# Side-chain swaps in a nanobody against a MoaD/ThiS family protein

The surface this nanobody covers on its target, a MoaD/ThiS family protein, includes a helical stretch of charged and hydrophobic side chains, a neighboring patch of strands, and nearby loops. All structures and binding effects here are computed, and only experiments could confirm them.

Target sequence: MMRIILNAFSFLRDTLRLQGIEPIEAPMEITPPCDVHTLIATLGLKPEEVEAVFINRVVMPKETLLKDNDRVALLPPGTPGSYRLMLGIKDASGA

Starting nanobody sequence: EVQLVESGGGVVQPGGSLRLSCAASGSISTFDVMAWYRQAPGKQRELVALIRRSGISKSADSVKGRFTISRVNAKDTVYLQMNSLRPEDTALYYCYMENEKIWGADRYWGQGTLVTVSS

Folding the sequences together gives this model.
């Protein structure tokens, strides 16, 4: 088992809350190996409901394997074009 | 710091109605999500209903058709209209508001108002 910190955004938060899943800075145990596709399925979300993924403040493909203590943010479709800039501003490390 | 004050709780008979109010000390038009949660003794706190800044609202299946969340931005107040109350609705009801962030949220909770449904 490994632990991640789950964050969902916008309508994904509503969906998870109604399922009884905490969507904000929520520790979650997962069974490795686990990529983001598998995480989405585990949460009961449809693939089309998640447009973008941030792992440790870096936009990553859904094929990325999750690691212990990863901070994962899931974003729905319809995010404004300027949103990538806002999401990337906090990654001053150049990661 | 925004403060949230709930009112309107009380004791009602099954089938009765109550209207909960949540008055905010600041403008509610700035929050992304406003919601009501409840916690019965010995149970985990659960979402009852939410309303987004856009006006879109959602409710838990257990209260669907019976409870309606609403807001009046000019009064900085969020409401929960509870109809057809059942004993299982007995709980402490919390007002909740948040501003969304990618890495969390700014979260604000009221102290709760007690609803008791008994004959």
């Amino acid at each position: 088992m490994m632990r991640i910190i789950l964050n969902a955004f916008s309508f994904l938060r509503d969906t998870l809350r109604l399922q009884g899943i905490e969507p904000i800075e929520a520790p979650m145990e997962i069974t490795p190996p686990c990529d983001v596709h598998t995480l989405i399925a585990t949460l009961g979300l449809k693939p089309e409901e998640v447009e973008a993924v941030f792992i440790n403040r870096v936009v990553m493909p859904k094929e990325t394997l999750l690691k212990d203590n990863d901070r994962v943010a899931l974003l729905p479709p319809g995010t404004p074009g300027s949103y990538r800039l806002m999401l990337g501003i906090k990654d001053a490390s150049g990661a | 710091e925004v403060q949230l004050v709930e009112s309107g709780g009380g004791v009602v008979q099954p089938g009765g109605s109550l209207r909960l109010s949540c008055a905010a000390s600041g403008s509610i038009s700035t929050f992304d999500v406003m919601a009501w949660y409840r916690q019965a003794p010995g149970k985990q706190r659960e979402l009852v209903a939410l309303i987004r800044r856009s006006g879109i609202s959602k409710s838990a299946d257990s209260v669907k058709g019976r409870f309606t969340i609403s807001r009046v931005n000019a009064k900085d107040t969020v409401y929960l209209q509870m109809n057809s109350l059942r004993p299982e609705d007995t709980a402490l009801y919390y007002c909740y508001m948040e501003n969304e962030k990618i890495w969390g949220a700014d979260r604000y909770w009221g102290q709760g108002t007690l609803v008791t449904v008994s004959s």

Numbering runs sequentially along each chain and follows no antibody scheme. At the start, the binder's CDR2 loop lies against target S10, F11, D14 and L18, while CDR3 reaches from target R13 and R17 across to the strands. Every swap is in the binder. Each variant is built on the running best, which is initially the starting design.

1. The I102E variant should bind the target less tightly than the running best. In CDR3, the isoleucine grazes target N7, F9 and A73, whereas the glutamate brushes only F9. Next door, binder W103 gains contact with target F9 and loses R71. A charged group is probably a poor fit for this largely nonpolar spot, and I102 stays.

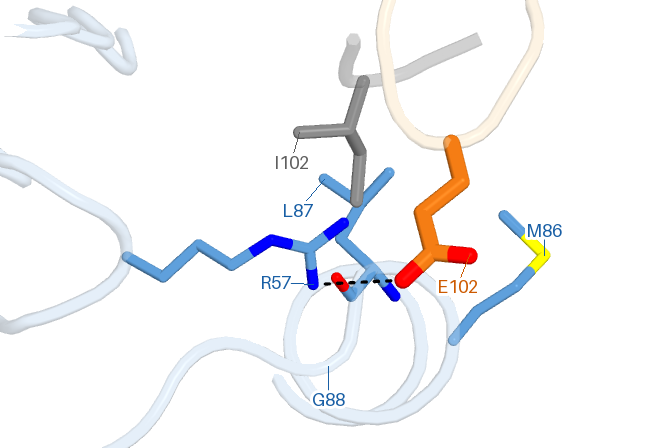
I102E near target R57, M86, L87 and G88, with the old binder laid onto the new pose, the old side chain in gray, the new one in orange and target residues in blue. In every panel, a dashed line is a polar contact in that particular model; the text goes by what most predictions agree on, which may be fewer bonds.

2. Carrying Y96F, the binder is predicted to bind better than the running best. The swap removes a hydroxyl at the base of CDR3, so a hydrogen bond to target R17 gives way to a light touch. That loss does not explain the gain, although a hydrogen bond can be worth little when water would serve equally well. Y96F is carried forward.

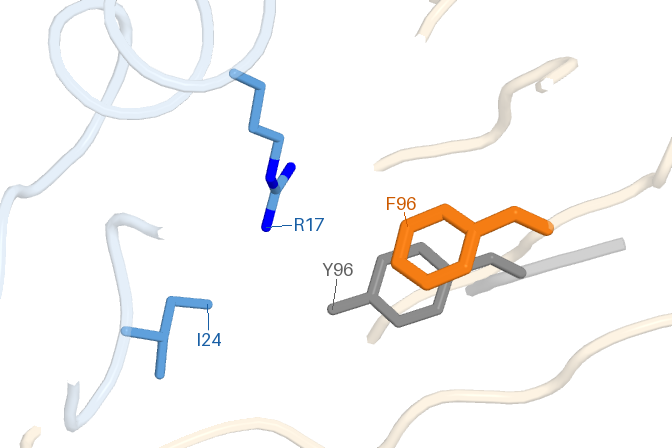
Y96F with target R17 and I24.

3. The I102L swap is expected to leave affinity for the target about where it was. In the current model, the isoleucine rests against target M86 and L87, and leucine does the same. The two side chains match in size and hydrophobicity, which plausibly makes them interchangeable here. With no clear gain, the running best keeps I102.

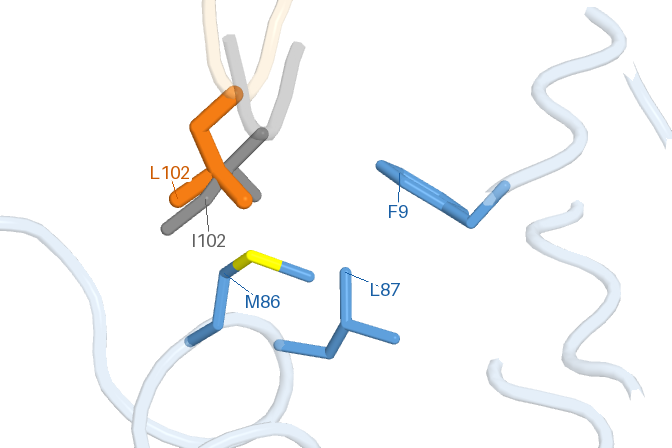
I102L with target F9, M86 and L87.

4. Next come K101Y and W103Y together, and the resulting design is modelled as a tighter binder than the running best. Position 101 hydrogen-bonds to target R13 through its backbone both before and after. At 103, tyrosine retains the tryptophan's contacts with target N7, R57, R71 and A73 and adds L87. The smaller ring may sit more comfortably against the strands, but this variant cannot divide the credit between the swaps. Both are kept.

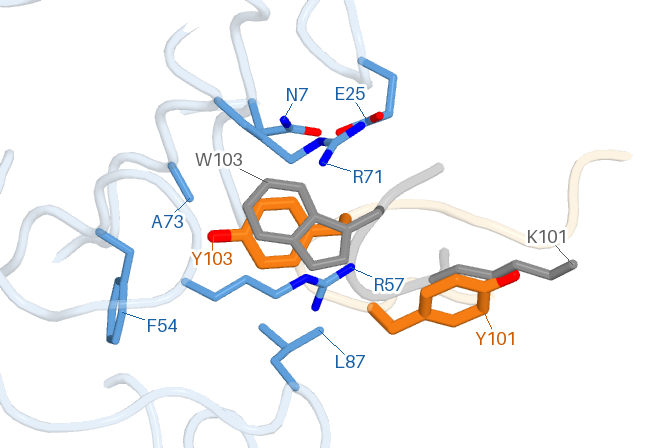
W103Y and K101Y with target N7, E25, F54, R57, R71, A73 and L87.

5. The E100M variant should bind far less tightly than the running best. This CDR3 glutamate forms a salt bridge with target R13. Methionine lies against R13 and F9 but has no charge to pair with the arginine. Binder R52 also loses its hydrogen bond to the backbone of target S10, and binder Y103 loses target L87. The missing charge pair is the likeliest cause, and E100 stays.

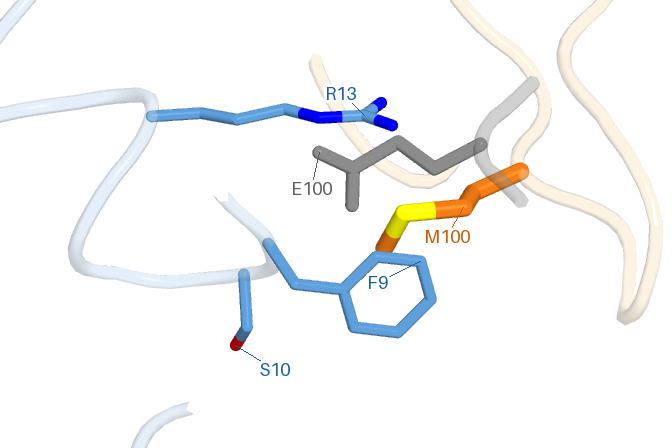
E100M with target F9, S10 and R13.

6. With Y101Q, the binder is predicted to bind worse than the running best. The backbone hydrogen bond to target R13 survives, so the visible changes lie in the neighbors: binder I102 loses target F9, while binder Y103 gains a hydrogen bond to the backbone of target L87. The ring at 101 may help shape CDR3, though the contacts do not establish this. Y101 is retained.

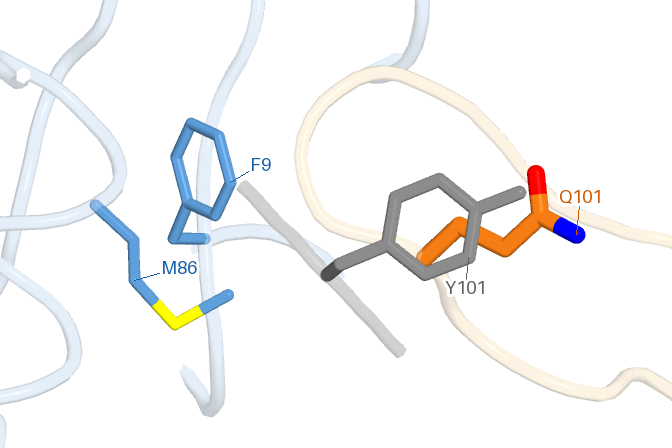
Y101Q with target F9 and M86.

7. Together, R52K and I102Y lower the computed affinity for the target. In CDR2, lysine preserves the salt bridge to target D14 but gives up the arginine's contacts with S10 and F11, including the hydrogen bond to the S10 backbone. At 102, tyrosine keeps target F9, Y83 and L87, trades L75 for M86, and bonds to R13 through its backbone. Lysine's shorter reach and smaller charged head may be the cost, but either swap could be responsible. Neither is kept.

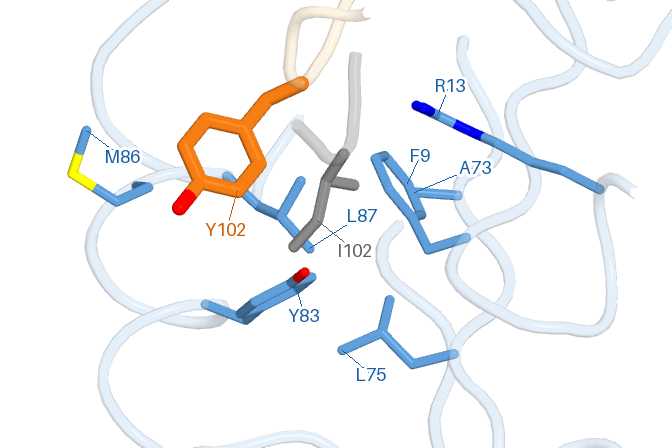
I102Y with target F9, R13, A73, L75, Y83, M86 and L87.

8. The swap under evaluation is E100I, and the result is expected to be a much looser binder than the running best. Isoleucine touches target R13 and I24, but the salt bridge to R13 is gone. Binder Y101 also loses its backbone hydrogen bond to R13, and binder I102 loses target F9. As with methionine, nonpolar contact seems unable to replace the charge pair, so the swap is dropped.

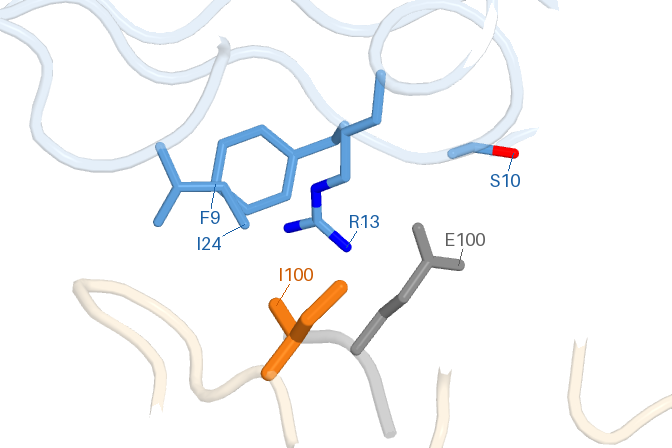
E100I with target F9, S10, R13 and I24.

9. The R52N variant should hold the target much more weakly than the running best. Arginine pairs with target D14, hydrogen-bonds to the backbone of S10 and lies against F11. The short, neutral asparagine makes no lasting contact with the target. Binder K58 picks up target F11 and T15, apparently without making up the difference. Position 52 seems to need both length and positive charge, and R52 stays.

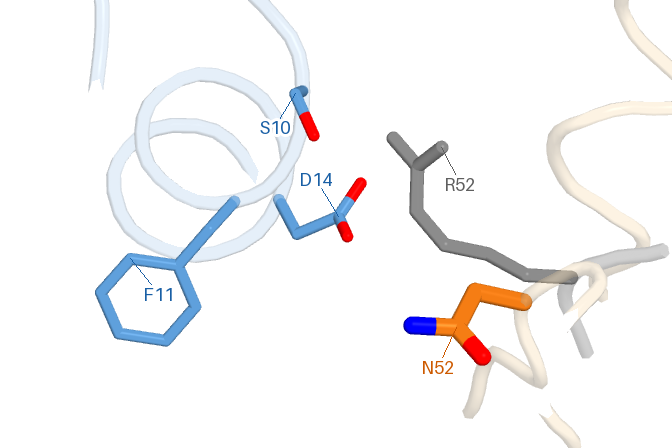
R52N with target S10, F11 and D14.

10. Carrying R52G and R107K, the binder is predicted to bind far worse than the running best. The complex is too uncertain for its new contacts to be read. Glycine removes the side chain that engaged target S10, F11 and D14. Lysine preserves the charge at CDR3 position 107, where arginine paired with target E22 and sat close to the like-charged R17. R52N makes position 52 the stronger suspect, though the swaps are not separated. Both are discarded.

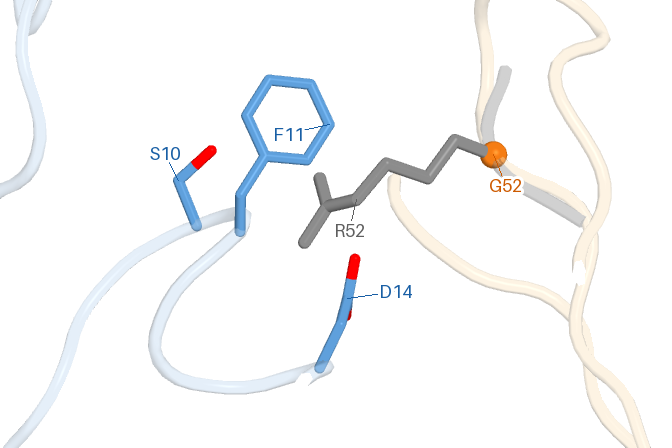
R52G with target S10, F11 and D14, the variant laid onto the earlier design's pose.

11. The combination of Y101R, Y103Q and A105V compromises predicted affinity for the target. The binder shifts on the surface, and neither R101 nor Q103 settles into a contact. The backbone bond from 101 to target R13 disappears, as does the ring at 103 that covered the strands. Alanine at 105 skims target R13 and I24, and valine only R13. Losing both aromatic rings may unsettle CDR3, but no single swap can be blamed. None is carried forward.

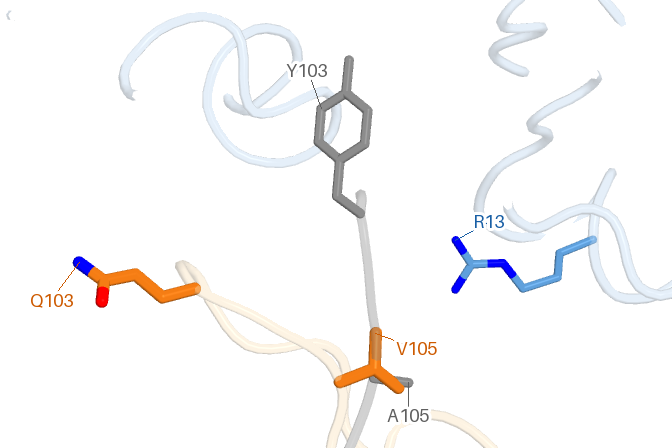
Y103Q and A105V with target R13, the old binder laid onto the new pose.

12. Here the swap is Y101S, and the modelled result is a far looser binder than the running best. Serine keeps the backbone hydrogen bond to target R13, and binder R52 now comes near the like-charged target R17. These changes hardly account for so large a drop. Taken with Y101Q, the result suggests that the tyrosine's bulk supports the loop in a way small or flexible polar side chains do not. Y101 stays.

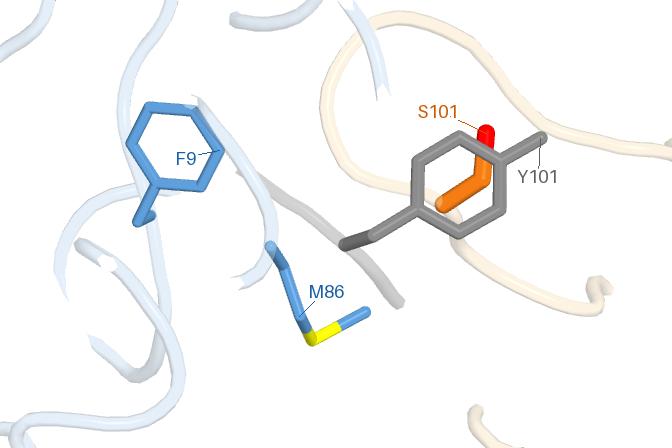
Y101S with target F9 and M86.

13. The variant with E100L and R107S should bind much less tightly than the running best. Its placement on the target is unreliable, so only the old contacts can guide us. The swaps remove the charges behind the salt bridges from binder E100 to target R13 and from binder R107 to target E22. Earlier results at 100 suggest that the leucine could be enough to cause the drop, leaving the serine's effect unknown. Neither is kept.

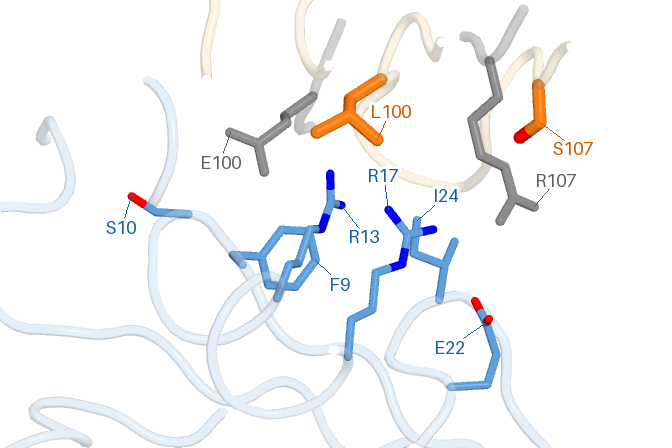
E100L and R107S with target F9, S10, R13, R17, E22 and I24.

14. Carrying K58T, the binder is expected to bind about as well as the running best. The CDR2 lysine leans on target L18, which the shorter threonine only just reaches. Neither that contact nor the lysine's charge appears to contribute much. The running best is unchanged.

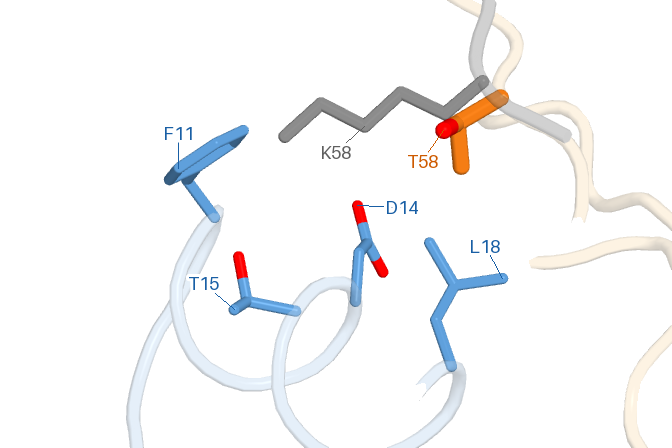
K58T with target F11, D14, T15 and L18.

15. The Y103L swap reduces computed affinity for the target. Tyrosine spans target N7, R57, R71, A73 and L87, while leucine keeps L87 and otherwise meets only F9. A flat aromatic ring can lie against arginine and asparagine side chains as well as nonpolar ones, which probably suits this mixed patch better than a branched aliphatic group. Y103 is retained.

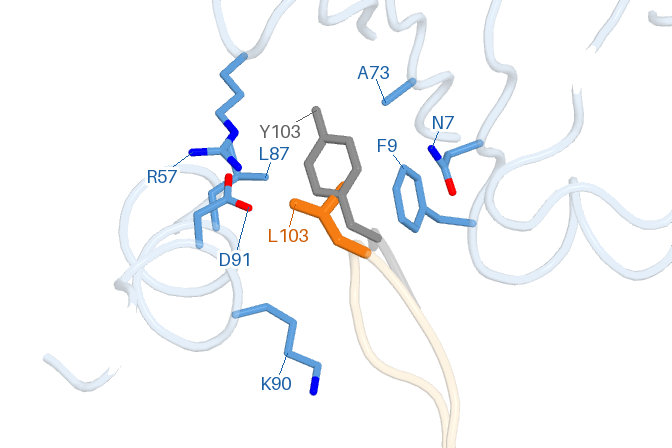
Y103L with target N7, F9, R57, A73, L87, K90 and D91.

16. With L50I under evaluation, the prediction is a tighter binder than the running best. Both side chains sit against target D14 at the start of CDR2. Elsewhere, binder E100 loses some close contact with target R13, and binder E98 approaches the like-charged target E22. None of this explains the gain. Isoleucine generally favors strand conformations and might steady the binder here, but that is conjecture. L50I is carried forward.

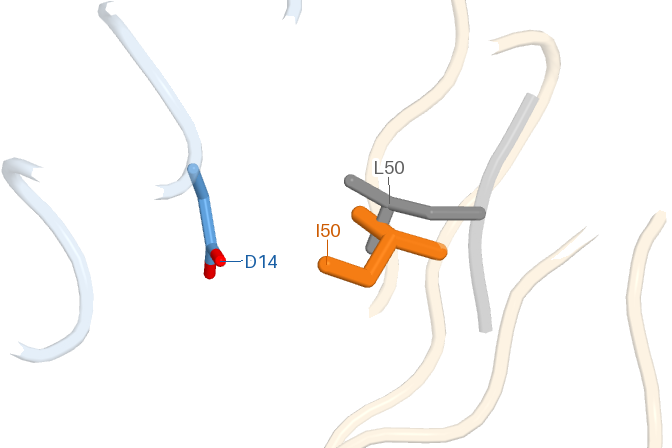
L50I with target D14.

17. The variant combining K58R, G104K and R107L should bind more tightly than the running best. Arginine at 58 keeps target L18 and adds a hydrogen bond to T15. In CDR3, lysine at 104 loses the glycine's backbone bond to target R13 and only grazes R13 and I24. Leucine at 107 gives up the salt bridge to target E22 but removes a positive charge from beside R17. Binder E98 gains a salt bridge to target R13 and no longer crowds E22. Better charge matching and the new hydrogen bond may both help, though no swap is isolated. All three are kept.

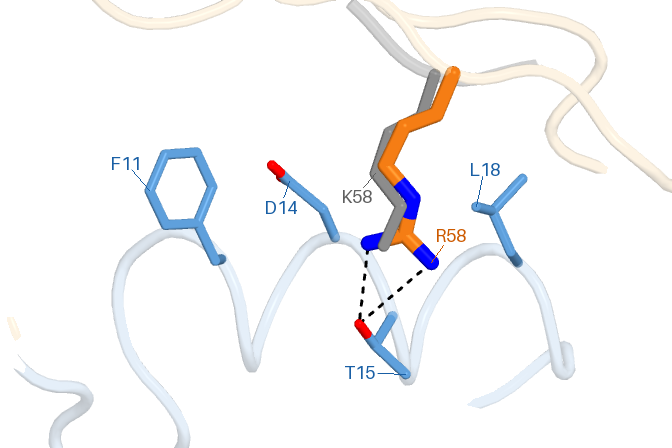
K58R with target F11, D14, T15 and L18.

18. Carrying F96L and E100L, the binder is predicted to bind far worse than the running best, and the model cannot place it with any certainty. Before the swaps, F96 lightly touches target R17, while E100 lies against target F9, hydrogen-bonds to the S10 backbone and pairs with R13. Leucine can make neither polar interaction. This fits the other losses at 100, although F96L may contribute. Both swaps are dropped.

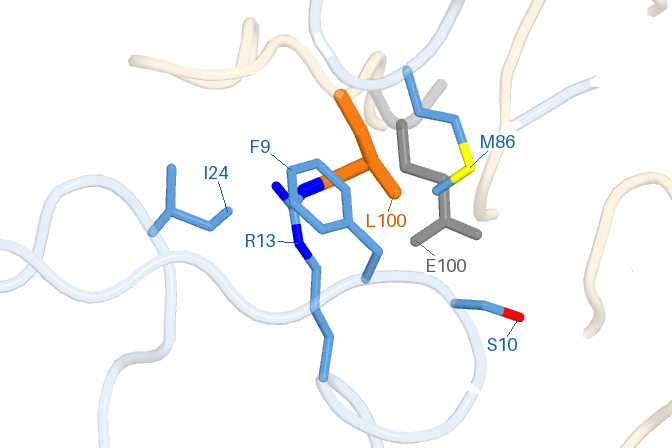
E100L with target F9, S10, R13, I24 and M86.

19. The Y103G swap sharply lowers the expected affinity for the target. The tyrosine's broad contact with target N7, R57, R71, A73 and L87 shrinks to glancing touches on N7, F9, I24 and E25. Binder I102 also loses target L75 and its backbone bond to R13. The drop is larger than with leucine, probably because glycine both leaves the patch bare and makes the loop more flexible. Y103 stays.

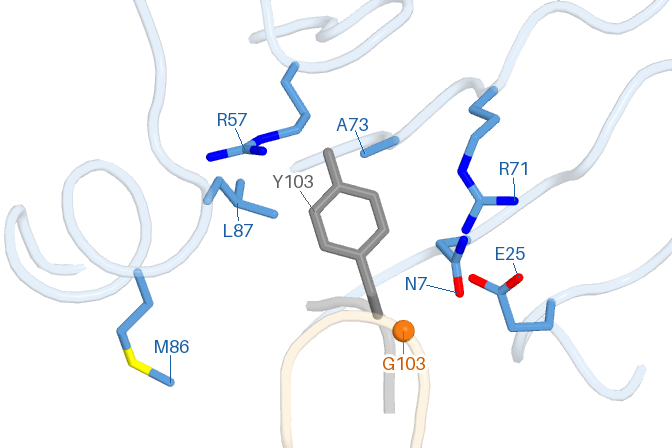
Y103G with target N7, E25, R57, R71, A73, M86 and L87.

The best design overall is variant 17, which carries L50I, K58R, Y96F, K101Y, W103Y, G104K and R107L. It is predicted to bind far better than the starting nanobody, and its interface is modelled with confidence.

Final nanobody sequence: EVQLVESGGGVVQPGGSLRLSCAASGSISTFDVMAWYRQAPGKQRELVAIIRRSGISRSADSVKGRFTISRVNAKDTVYLQMNSLRPEDTALYYCFMENEYIYKADLYWGQGTLVTVSS

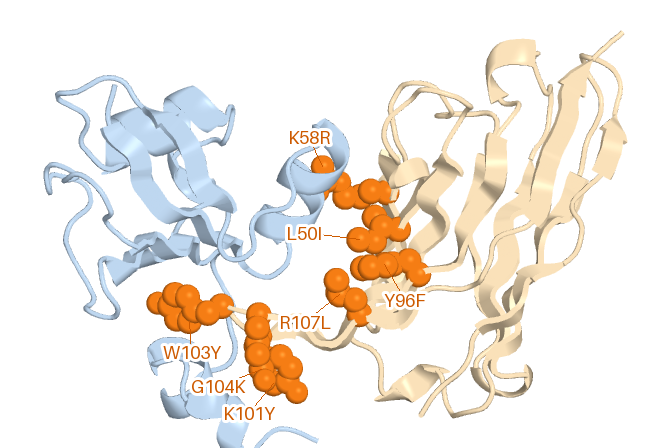
The whole final complex, with the target in pale blue, the binder in pale orange and the side chains that differ from the start as orange spheres.

The predictions favor a binder that answers the charges on the target's helix. Binder position 100 wants glutamate, which pairs with target R13 and bonds to the S10 backbone. Position 52 wants arginine, which pairs with target D14 while also reaching S10 and F11. Binder E98 pairs with target R13 and R17, binder L47 rests against target R17 and L18, and binder I56 covers target F11, but these three positions are untested.

Further along CDR3, the predictions favor tyrosine at 101, perhaps for loop support, and isoleucine or leucine at 102, near target F9 and L87. Position 103 wants an aromatic ring, with tyrosine in the best design, across target N7, R57, R71, A73 and L87. Isoleucine at 50 and phenylalanine at 96 each improve predicted binding for reasons the contacts leave open. Position 58 tolerates threonine, and R58, K104 and L107 are supported only as a set.

The changes to avoid, by these predictions, are a nonpolar side chain at 100, a short one at 52, serine or glutamine at 101, an acid at 102, and loss of the ring at 103.